# Fitting a nanobody to a bacterial toxin

This site on a toxin from Alphaproteobacteria mixes greasy side chains with charged ones across helices, strands and loops. The chemical problem is to cover the nonpolar surface without cutting polar groups off from water or a bonding partner.

The target sequence: MSSGDAGPYRLAPRALDDLDDIWRFSAETWSIEQADRYIDELERVFEMIAAMPTLARERSEFTPPVRIHVHESHLIIYTIAAGYIAILRLLGGRQDWVSVLKAADL

The starting nanobody: EVQLVESGGGLVQPGGSLTLSCAASGFTFSDLDMAWYRQAPGKKRELVAFISDEGSKYYMDSVKGRFTISRDNAKNSVYLQMNSLRAEDTAVYYCAALDVELARSSWGQGTLVTVSS

Backbone model:
Amino acid sequence: MSSGDAGPYRLAPRALDDLDDIWRFSAETWSIEQADRYIDELERVFEMIAAMPTLARERSEFTPPVRIHVHESHLIIYTIAAGYIAILRLLGGRQDWVSVLKAADL
Amino acid sequence: EVQLVESGGGLVQPGGSLTLSCAASGFTFSDLDMAWYRQAPGKKRELVAFISDEGSKYYMDSVKGRFTISRDNAKNSVYLQMNSLRAEDTAVYYCAALDVELARSSWGQGTLVTVSS
């Protein structure tokens, strides 16, 4: 029985906003069904990252240092916390993601 | 832009083996994470195996112990060794390159693997 603990990954508030934006864009551009499928797909990728969190190298050029995984046209920005991964942002390839991360807009 | 060409698919009996190859061009291969996905008829595409630019590996549960992903950066190639094949492994297998700098994944056209008596 679940103790009510968060799973092996947690989305920060900005990442939750990013996820909602991705869903909305996908639903408006293609369909609600495609948007739902893509969100499910991203959640499976979060689980994969949590299972092997050091797959992506740590990038110390940012403050705080972050790890970055690519899925389709989105970057998954995360850090390793005690017992879980923290997903900080989900950024699109058309965004200036380097500037976002350098500004620590996490 | 990375261009990816898969090869090595074919018809094989259950319990048999195949090696898939994926040759990449047009980019700095050693900086890419690489993956194999598959899609069976009527099913969603699924991640089969992943290998990071540093060599770390991941496998879906149903292929662990049977499949091995590897890369040869000198040949700009990634491989999938598939052993103990089962009928449920029948699918089109796709090579994917994951480029952080460009925030983009690139895909090959796929190679068909059929596991049948």

Residues are numbered sequentially along each chain, without an antibody numbering scheme. Every structure and every effect on binding comes from a computer model's assessment of the interface, not from measurement. Each round tests a mutation against the current lead, initially the starting nanobody.

## Round 1: K57V

Binder Lys57, in CDR2, only grazes target Met52 and Leu55. Does K57V hurt or help binding?

Prediction: Neither, so the lead stands. Val57 has no lasting target contact. Elsewhere, binder Leu98 meets target Val70 and binder Glu101 gains a backbone hydrogen bond to target Trp97. Position 57 seems too peripheral to matter much.

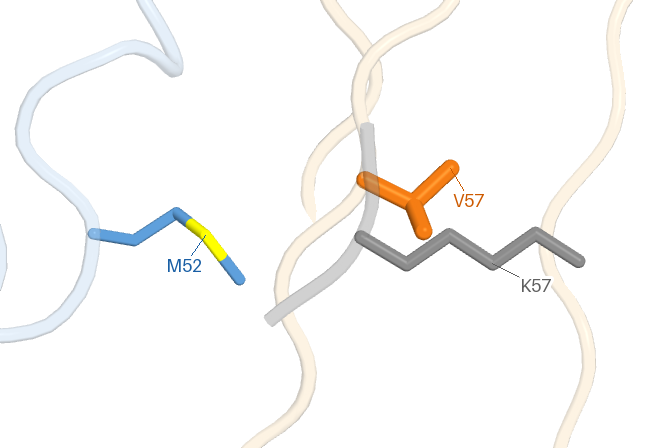
K57V beside target Met52, with the old side chain gray, the new one orange and the target blue. Here and below, any dashes link polar atoms that lie close in one sampled model; some don't hold up in repeat predictions, and the text doesn't count them.

## Round 2: V100I

Binder Val100, in CDR3, rests against target Arg59, Ile68 and Val70. Is V100I a gain, a loss or a wash?

Prediction: A wash, and valine stays. Ile100 keeps target Ile68 and Val70 but trades Arg59 for Trp97, while binder Leu47 and Leu98 reach target Met48 and Val70, respectively. This greasy patch apparently accepts an extra carbon without rewarding it.

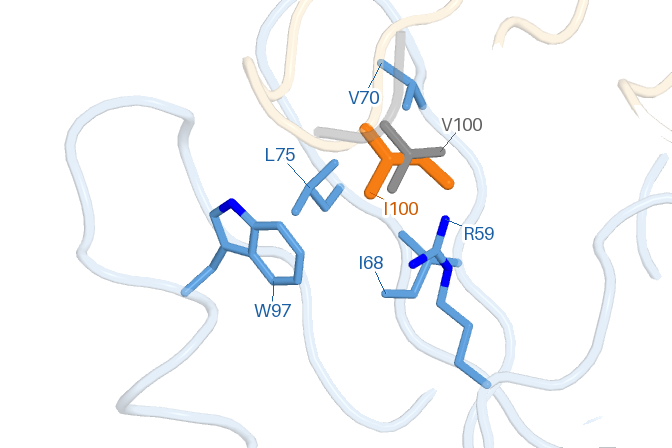
V100I among target Arg59, Ile68, Val70, Leu75 and Trp97.

## Round 3: A103S

Binder Ala103, in CDR3, sits on target Leu75. Would A103S make the binder better?

Prediction: Probably not; it looks unchanged and is not kept. Ser103 still touches Leu75, binder Leu47 meets target Met48, and binder Glu101 gains a backbone hydrogen bond to target Trp97. The added hydroxyl seems to fit without finding a partner.

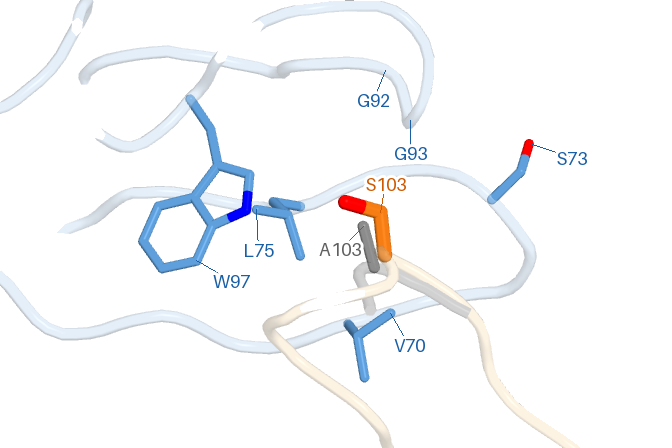
A103S near target Val70, Ser73, Leu75 and Gly93.

## Round 4: R104V

Binder Arg104, in CDR3, makes only glancing contact with target Val70 and Glu72. Does R104V help or hurt?

Prediction: It hurts badly, so arginine stays. The variant cannot be placed reliably on the target. Arginine may support the loop's shape or complement the nearby acid, but its sparse contacts do not explain so large a drop.

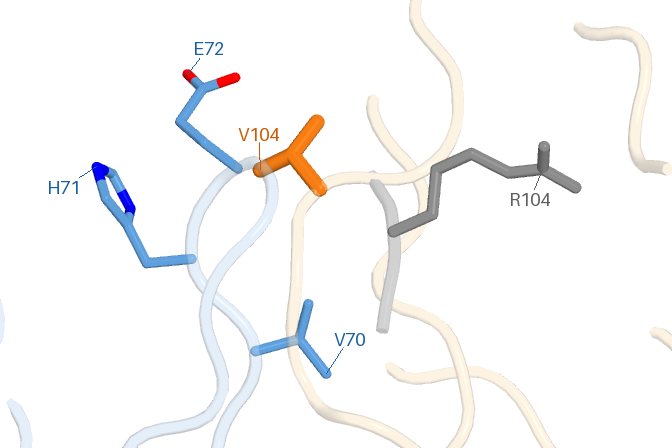
R104V laid onto the earlier design's pose, beside target Val70, His71 and Glu72.

## Round 5: V100T

This mutation swaps a methyl for a hydroxyl where binder Val100 meets target Arg59, Ile68 and Val70. Gain, loss or wash for V100T?

Prediction: Loss, and the lead is unchanged. The model finds no convincing bound arrangement. Threonine has nearly valine's shape, and the larger isoleucine is tolerated, so the likely cost is polarity against a nonpolar patch.

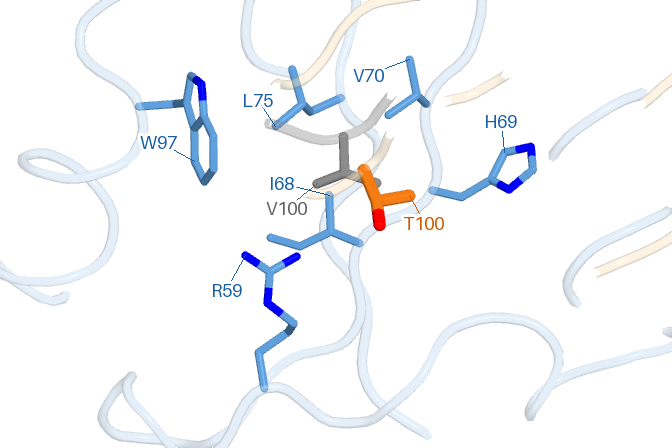
V100T with target Arg59, Ile68, Val70 and Trp97.

## Round 6: S56E

Binder Ser56, in CDR2, lies against target Leu55. Would S56E improve the binder?

Prediction: Probably not; it looks about the same and is set aside. Glu56 merely brushes target Thr54 and Leu55, while binder Leu47 picks up target Met48. The carboxylate appears to find nothing to hold on this target loop.

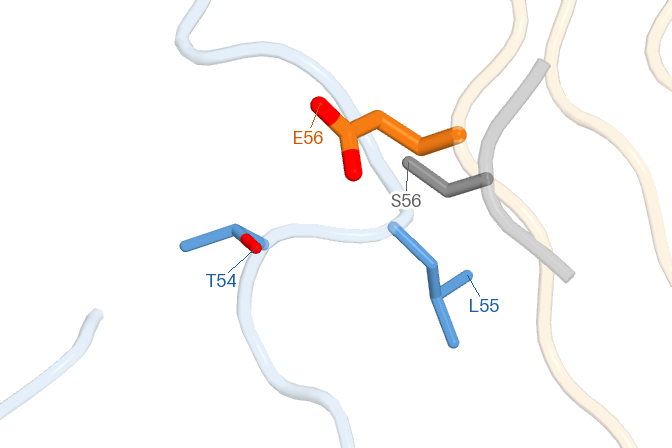
S56E beside target Thr54 and Leu55.

## Round 7: D99V

Binder Asp99, in CDR3, is only just in reach of target Val70. Does D99V hurt or help binding?

Prediction: Neither, so aspartate remains. Val99 is similarly aloof, though neighboring binder Leu98 settles against target Val70. In this background, the negative charge seems dispensable.

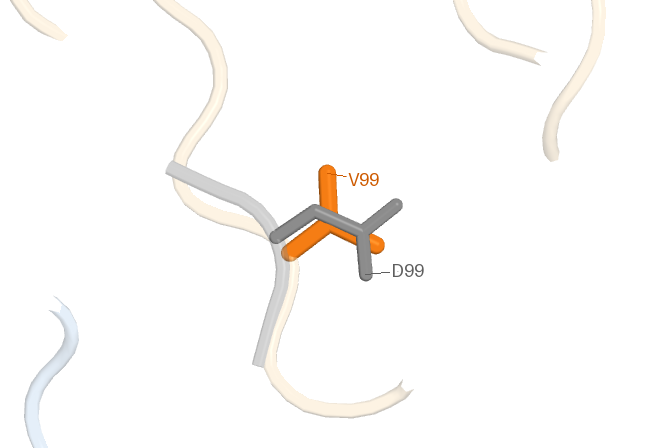
D99V, with no target residue close enough to be drawn.

## Round 8: S56K

Here a long, positive side chain replaces binder Ser56, which touches target Leu55. Is S56K a gain, a loss or a wash?

Prediction: A gain, and it becomes the current lead. Lys56 keeps the Leu55 contact and hydrogen bonds to the backbone of target Thr54. Binder Leu47 and Leu98 also engage target Met48 and Val70, respectively. Lysine probably suits this loop because it combines reach with a hydrogen bond donor: serine is short, and a charged glutamate cannot donate to a backbone carbonyl.

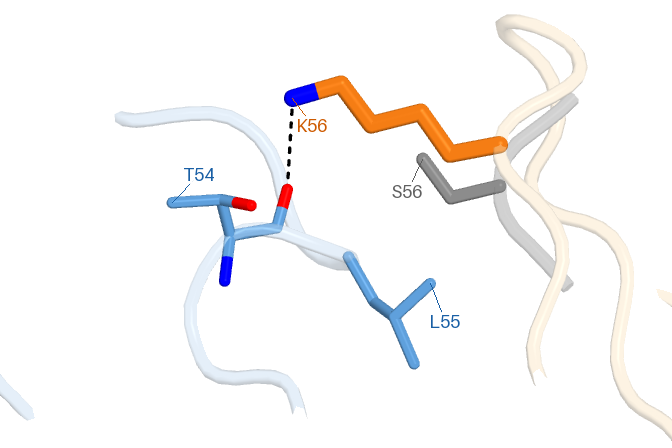
S56K beside target Thr54 and Leu55.

## Round 9: L98Q

Binder Leu98, in CDR3, now leans on target Val70. Would L98Q make the binder better?

Prediction: Probably not; it looks worse, so leucine stays. Gln98 still reaches Val70, but a polar amide is presumably a poorer match for valine's methyl groups.

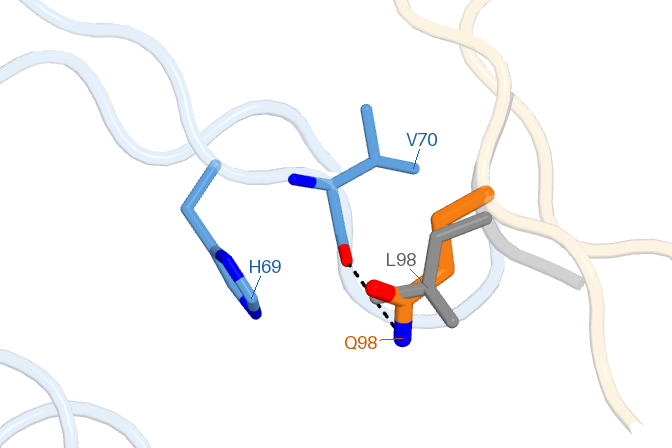
L98Q next to target His69 and Val70.

## Round 10: A103V

Binder Ala103 offers target Leu75 a lone methyl group. Does enlarging it with A103V hurt or help?

Prediction: It helps, and joins S56K in the current lead. Val103 contacts target Ser73, His74, Leu75 and Gly93, probably filling space that alanine and serine leave open. That seems to outweigh the loss of binder Arg45's salt bridge to target Glu72, binder Phe50's contact with target His69, and binder Lys56's hydrogen bond to target Thr54.

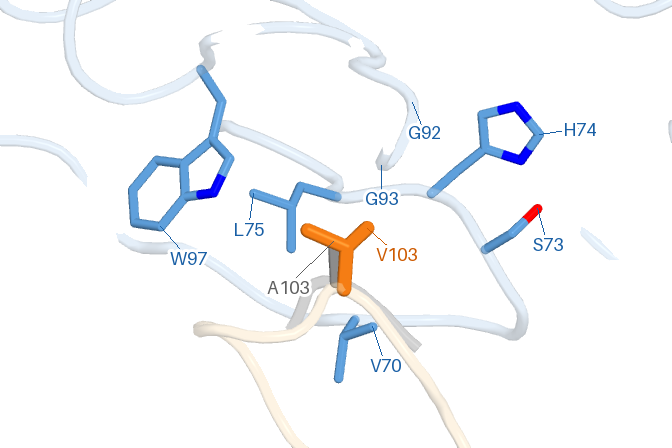
A103V among target Ser73, His74, Leu75 and Gly93.

## Round 11: L98Q

With Val103 in place, binder Leu98 still rests on target Val70. In this setting, is L98Q a gain, a loss or a wash?

Prediction: A loss, and again it is dropped. Gln98 keeps Val70, and binder Glu54 gains contact with target Arg57. The same result in both backgrounds strengthens the inference that this spot prefers a nonpolar side chain.

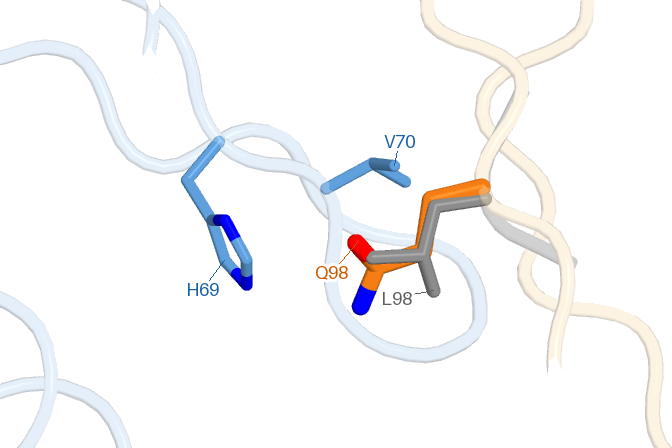
L98Q alongside target His69 and Val70.

## Round 12: F50L

Binder Phe50, in CDR2, sets its ring against target Leu55. Would F50L make a better binder?

Prediction: Probably, yes, and the current lead now carries S56K+A103V+F50L. Leu50 keeps target Leu55, and binder Ser52 joins it there. In the binder's framework, Arg45 regains its salt bridge with target Glu72, while Lys44 pairs with target Asp40 and escapes the like charge of target Arg44. The smaller side chain may let the whole face seat more comfortably.

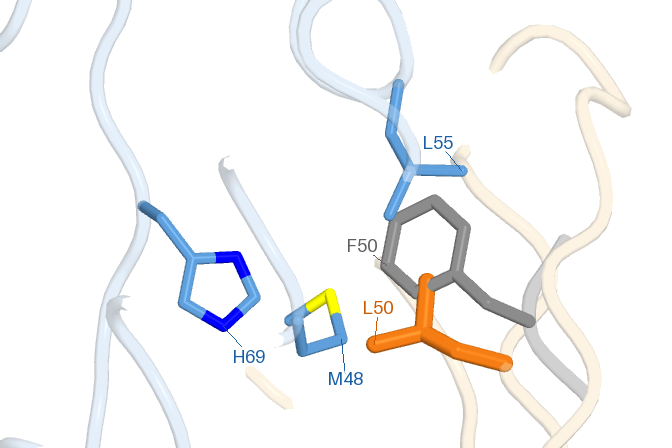
F50L with target Met48, Leu55 and His69.

## Round 13: D99S

Binder Asp99 still only skims target Val70. Does D99S hurt or help binding?

Prediction: It hurts a great deal and is not kept. Ser99 remains marginal to the interface, but the nanobody shifts. Binder Tyr37 touches and hydrogen bonds to target His71, and binder Arg104 meets target Arg94. Meanwhile, binder Ser52 leaves target Leu55, binder Glu54 leaves target Arg57, and binder Lys56 loses the bond to target Thr54 that the lead has recovered. An indirect effect on CDR3's shape is possible, though the earlier tolerance of valine leaves the cause uncertain.

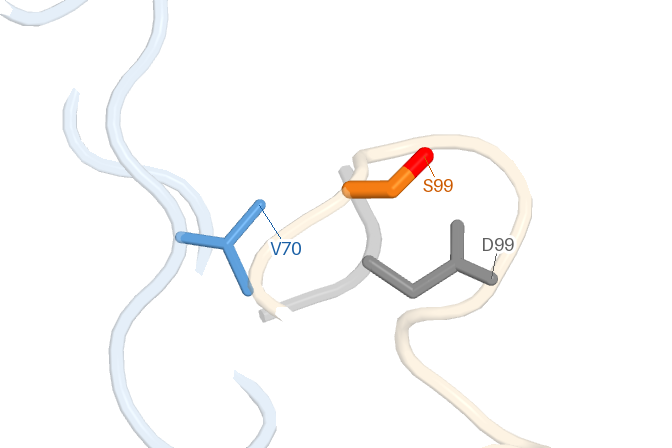
D99S near target Val70.

## Round 14: L50Y

An aromatic ring bearing a hydroxyl replaces binder Leu50, which contacts target Leu55. Gain, loss or wash for L50Y?

Prediction: Loss, so leucine remains. Tyr50 still touches Leu55, binder Leu47 reaches target Met52, and binder Tyr58 contacts target Thr54 and hydrogen bonds to its backbone. However, both framework salt bridges disappear, as does binder Ser52's contact with target Leu55. As with phenylalanine, a bulky ring seems to disturb how the surrounding surface fits.

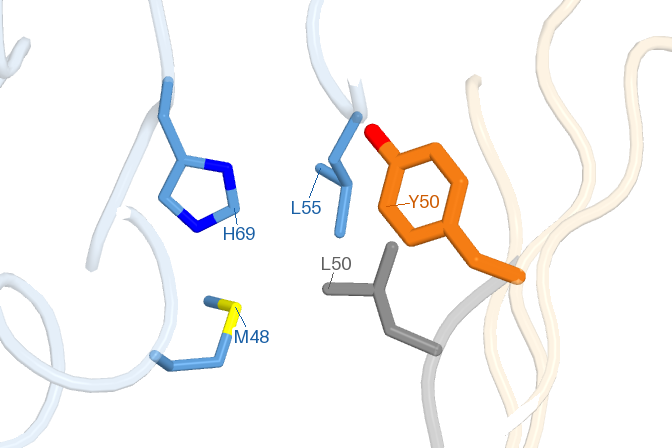
L50Y with target Met48, Leu55 and His69.

## Round 15: E101I

Binder Glu101, in CDR3, forms a salt bridge with target Arg59. Would E101I improve the binder?

Prediction: Probably not; it looks worse, and glutamate stays. Ile101 cannot pair with arginine and only grazes target Trp97, which is probably too little to repay the lost charge pair.

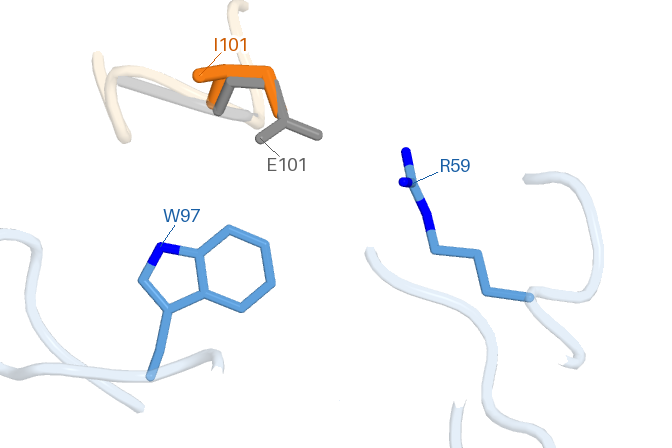
E101I near target Arg59 and Trp97.

## Round 16: E101L

Leucine branches farther from the backbone than isoleucine does. Does E101L hurt or help where binder Glu101 pairs with target Arg59?

Prediction: It hurts, leaving the lead unchanged. Leu101 also makes only faint contact with target Trp97. Both nonpolar shapes fall short, which points to the missing salt bridge as the likely cause.

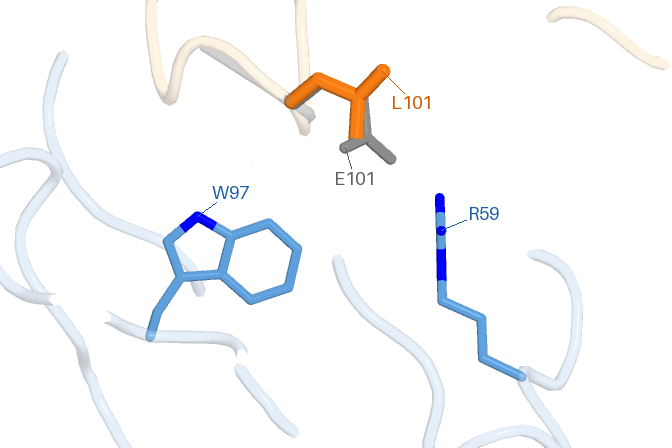
E101L near target Arg59 and Trp97.

## Round 17: D99N

A neutral amide of similar size replaces the acid of binder Asp99, on the fringe of target Val70. Is D99N a gain, a loss or a wash?

Prediction: A large loss, so aspartate stays. No dependable bound position emerges. This lead accepts neither serine nor asparagine, whereas the starting design accepts valine, so the difference could lie in the background or the side chain. Target contacts do not settle it.

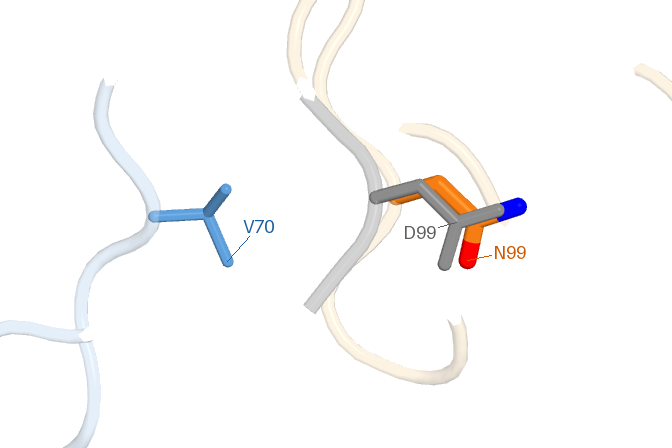
D99N near target Val70.

## Round 18: S52I

Binder Ser52, in CDR2, nestles against target Leu55. Would S52I make the binder better?

Prediction: Probably not; it looks far worse and is discarded. Ile52 hardly reaches Leu55. Binder Tyr58 moves onto that leucine, but binder Lys56 loses its hold on target Thr54 and Leu55, and binder Glu54 parts from target Arg57. The branched side chain likely crowds CDR2 out of position.

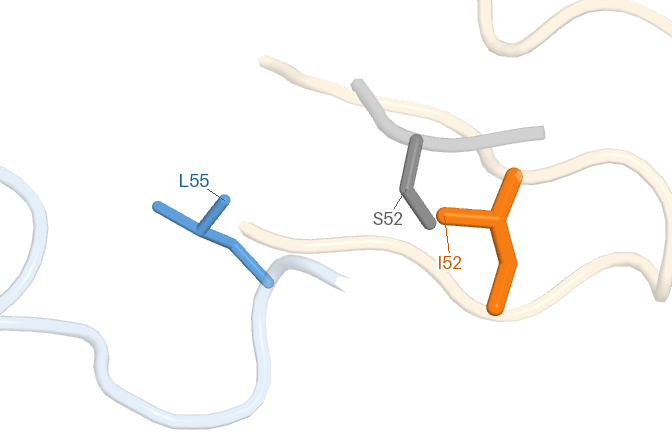
S52I beside target Leu55.

## The best design: F50L+S56K+A103V

The lead from round 12 is the best of the series. It is predicted to bind far better than the starting nanobody, and its interface is modelled with confidence.

Its sequence: EVQLVESGGGLVQPGGSLTLSCAASGFTFSDLDMAWYRQAPGKKRELVALISDEGKKYYMDSVKGRFTISRDNAKNSVYLQMNSLRAEDTAVYYCAALDVELVRSSWGQGTLVTVSS

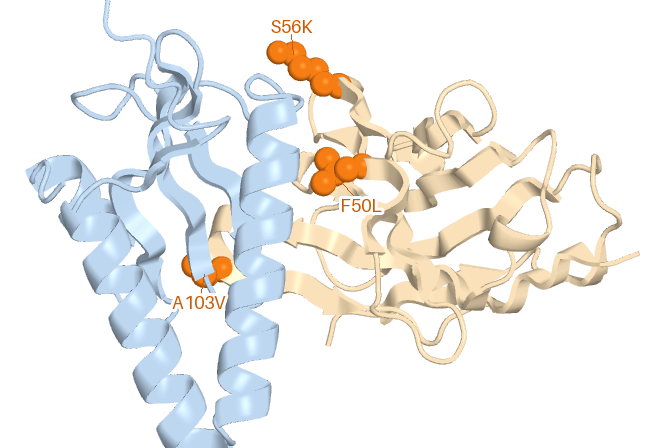
The whole complex, with the target pale blue, the binder pale orange and the side chains of F50L+S56K+A103V as orange spheres.

## What does this target want from a binder?

The predictions favor nonpolar CDR3 side chains over the target's strands: Leu98 on target Val70, valine or isoleucine at 100 against target Ile68, Val70 and Trp97, and Val103 beside target Ser73, His74, Leu75 and Gly93. Around target Leu55, they favor a CDR2 with leucine at 50, a small serine at 52, and a lysine at 56 that reaches the backbone of target Thr54. Binder Leu47 and Tyr58 cover target Met48.

Charge pairs complete the modelled interface: binder Glu101 with target Arg59, binder Lys44 with target Asp40, and binder Arg45 with target Glu72, which also hydrogen bonds to binder Ser105 and Trp107. Of these, only the Glu101 pair is probed directly by mutation.

On the binder, the predictions disfavor polar groups at 98 and 100, aromatic rings at 50, branched bulk at 52 and greasy replacements for Glu101. They also favor keeping Asp99 and Arg104, where a substitution can be very costly even though neither residue makes much contact with the target.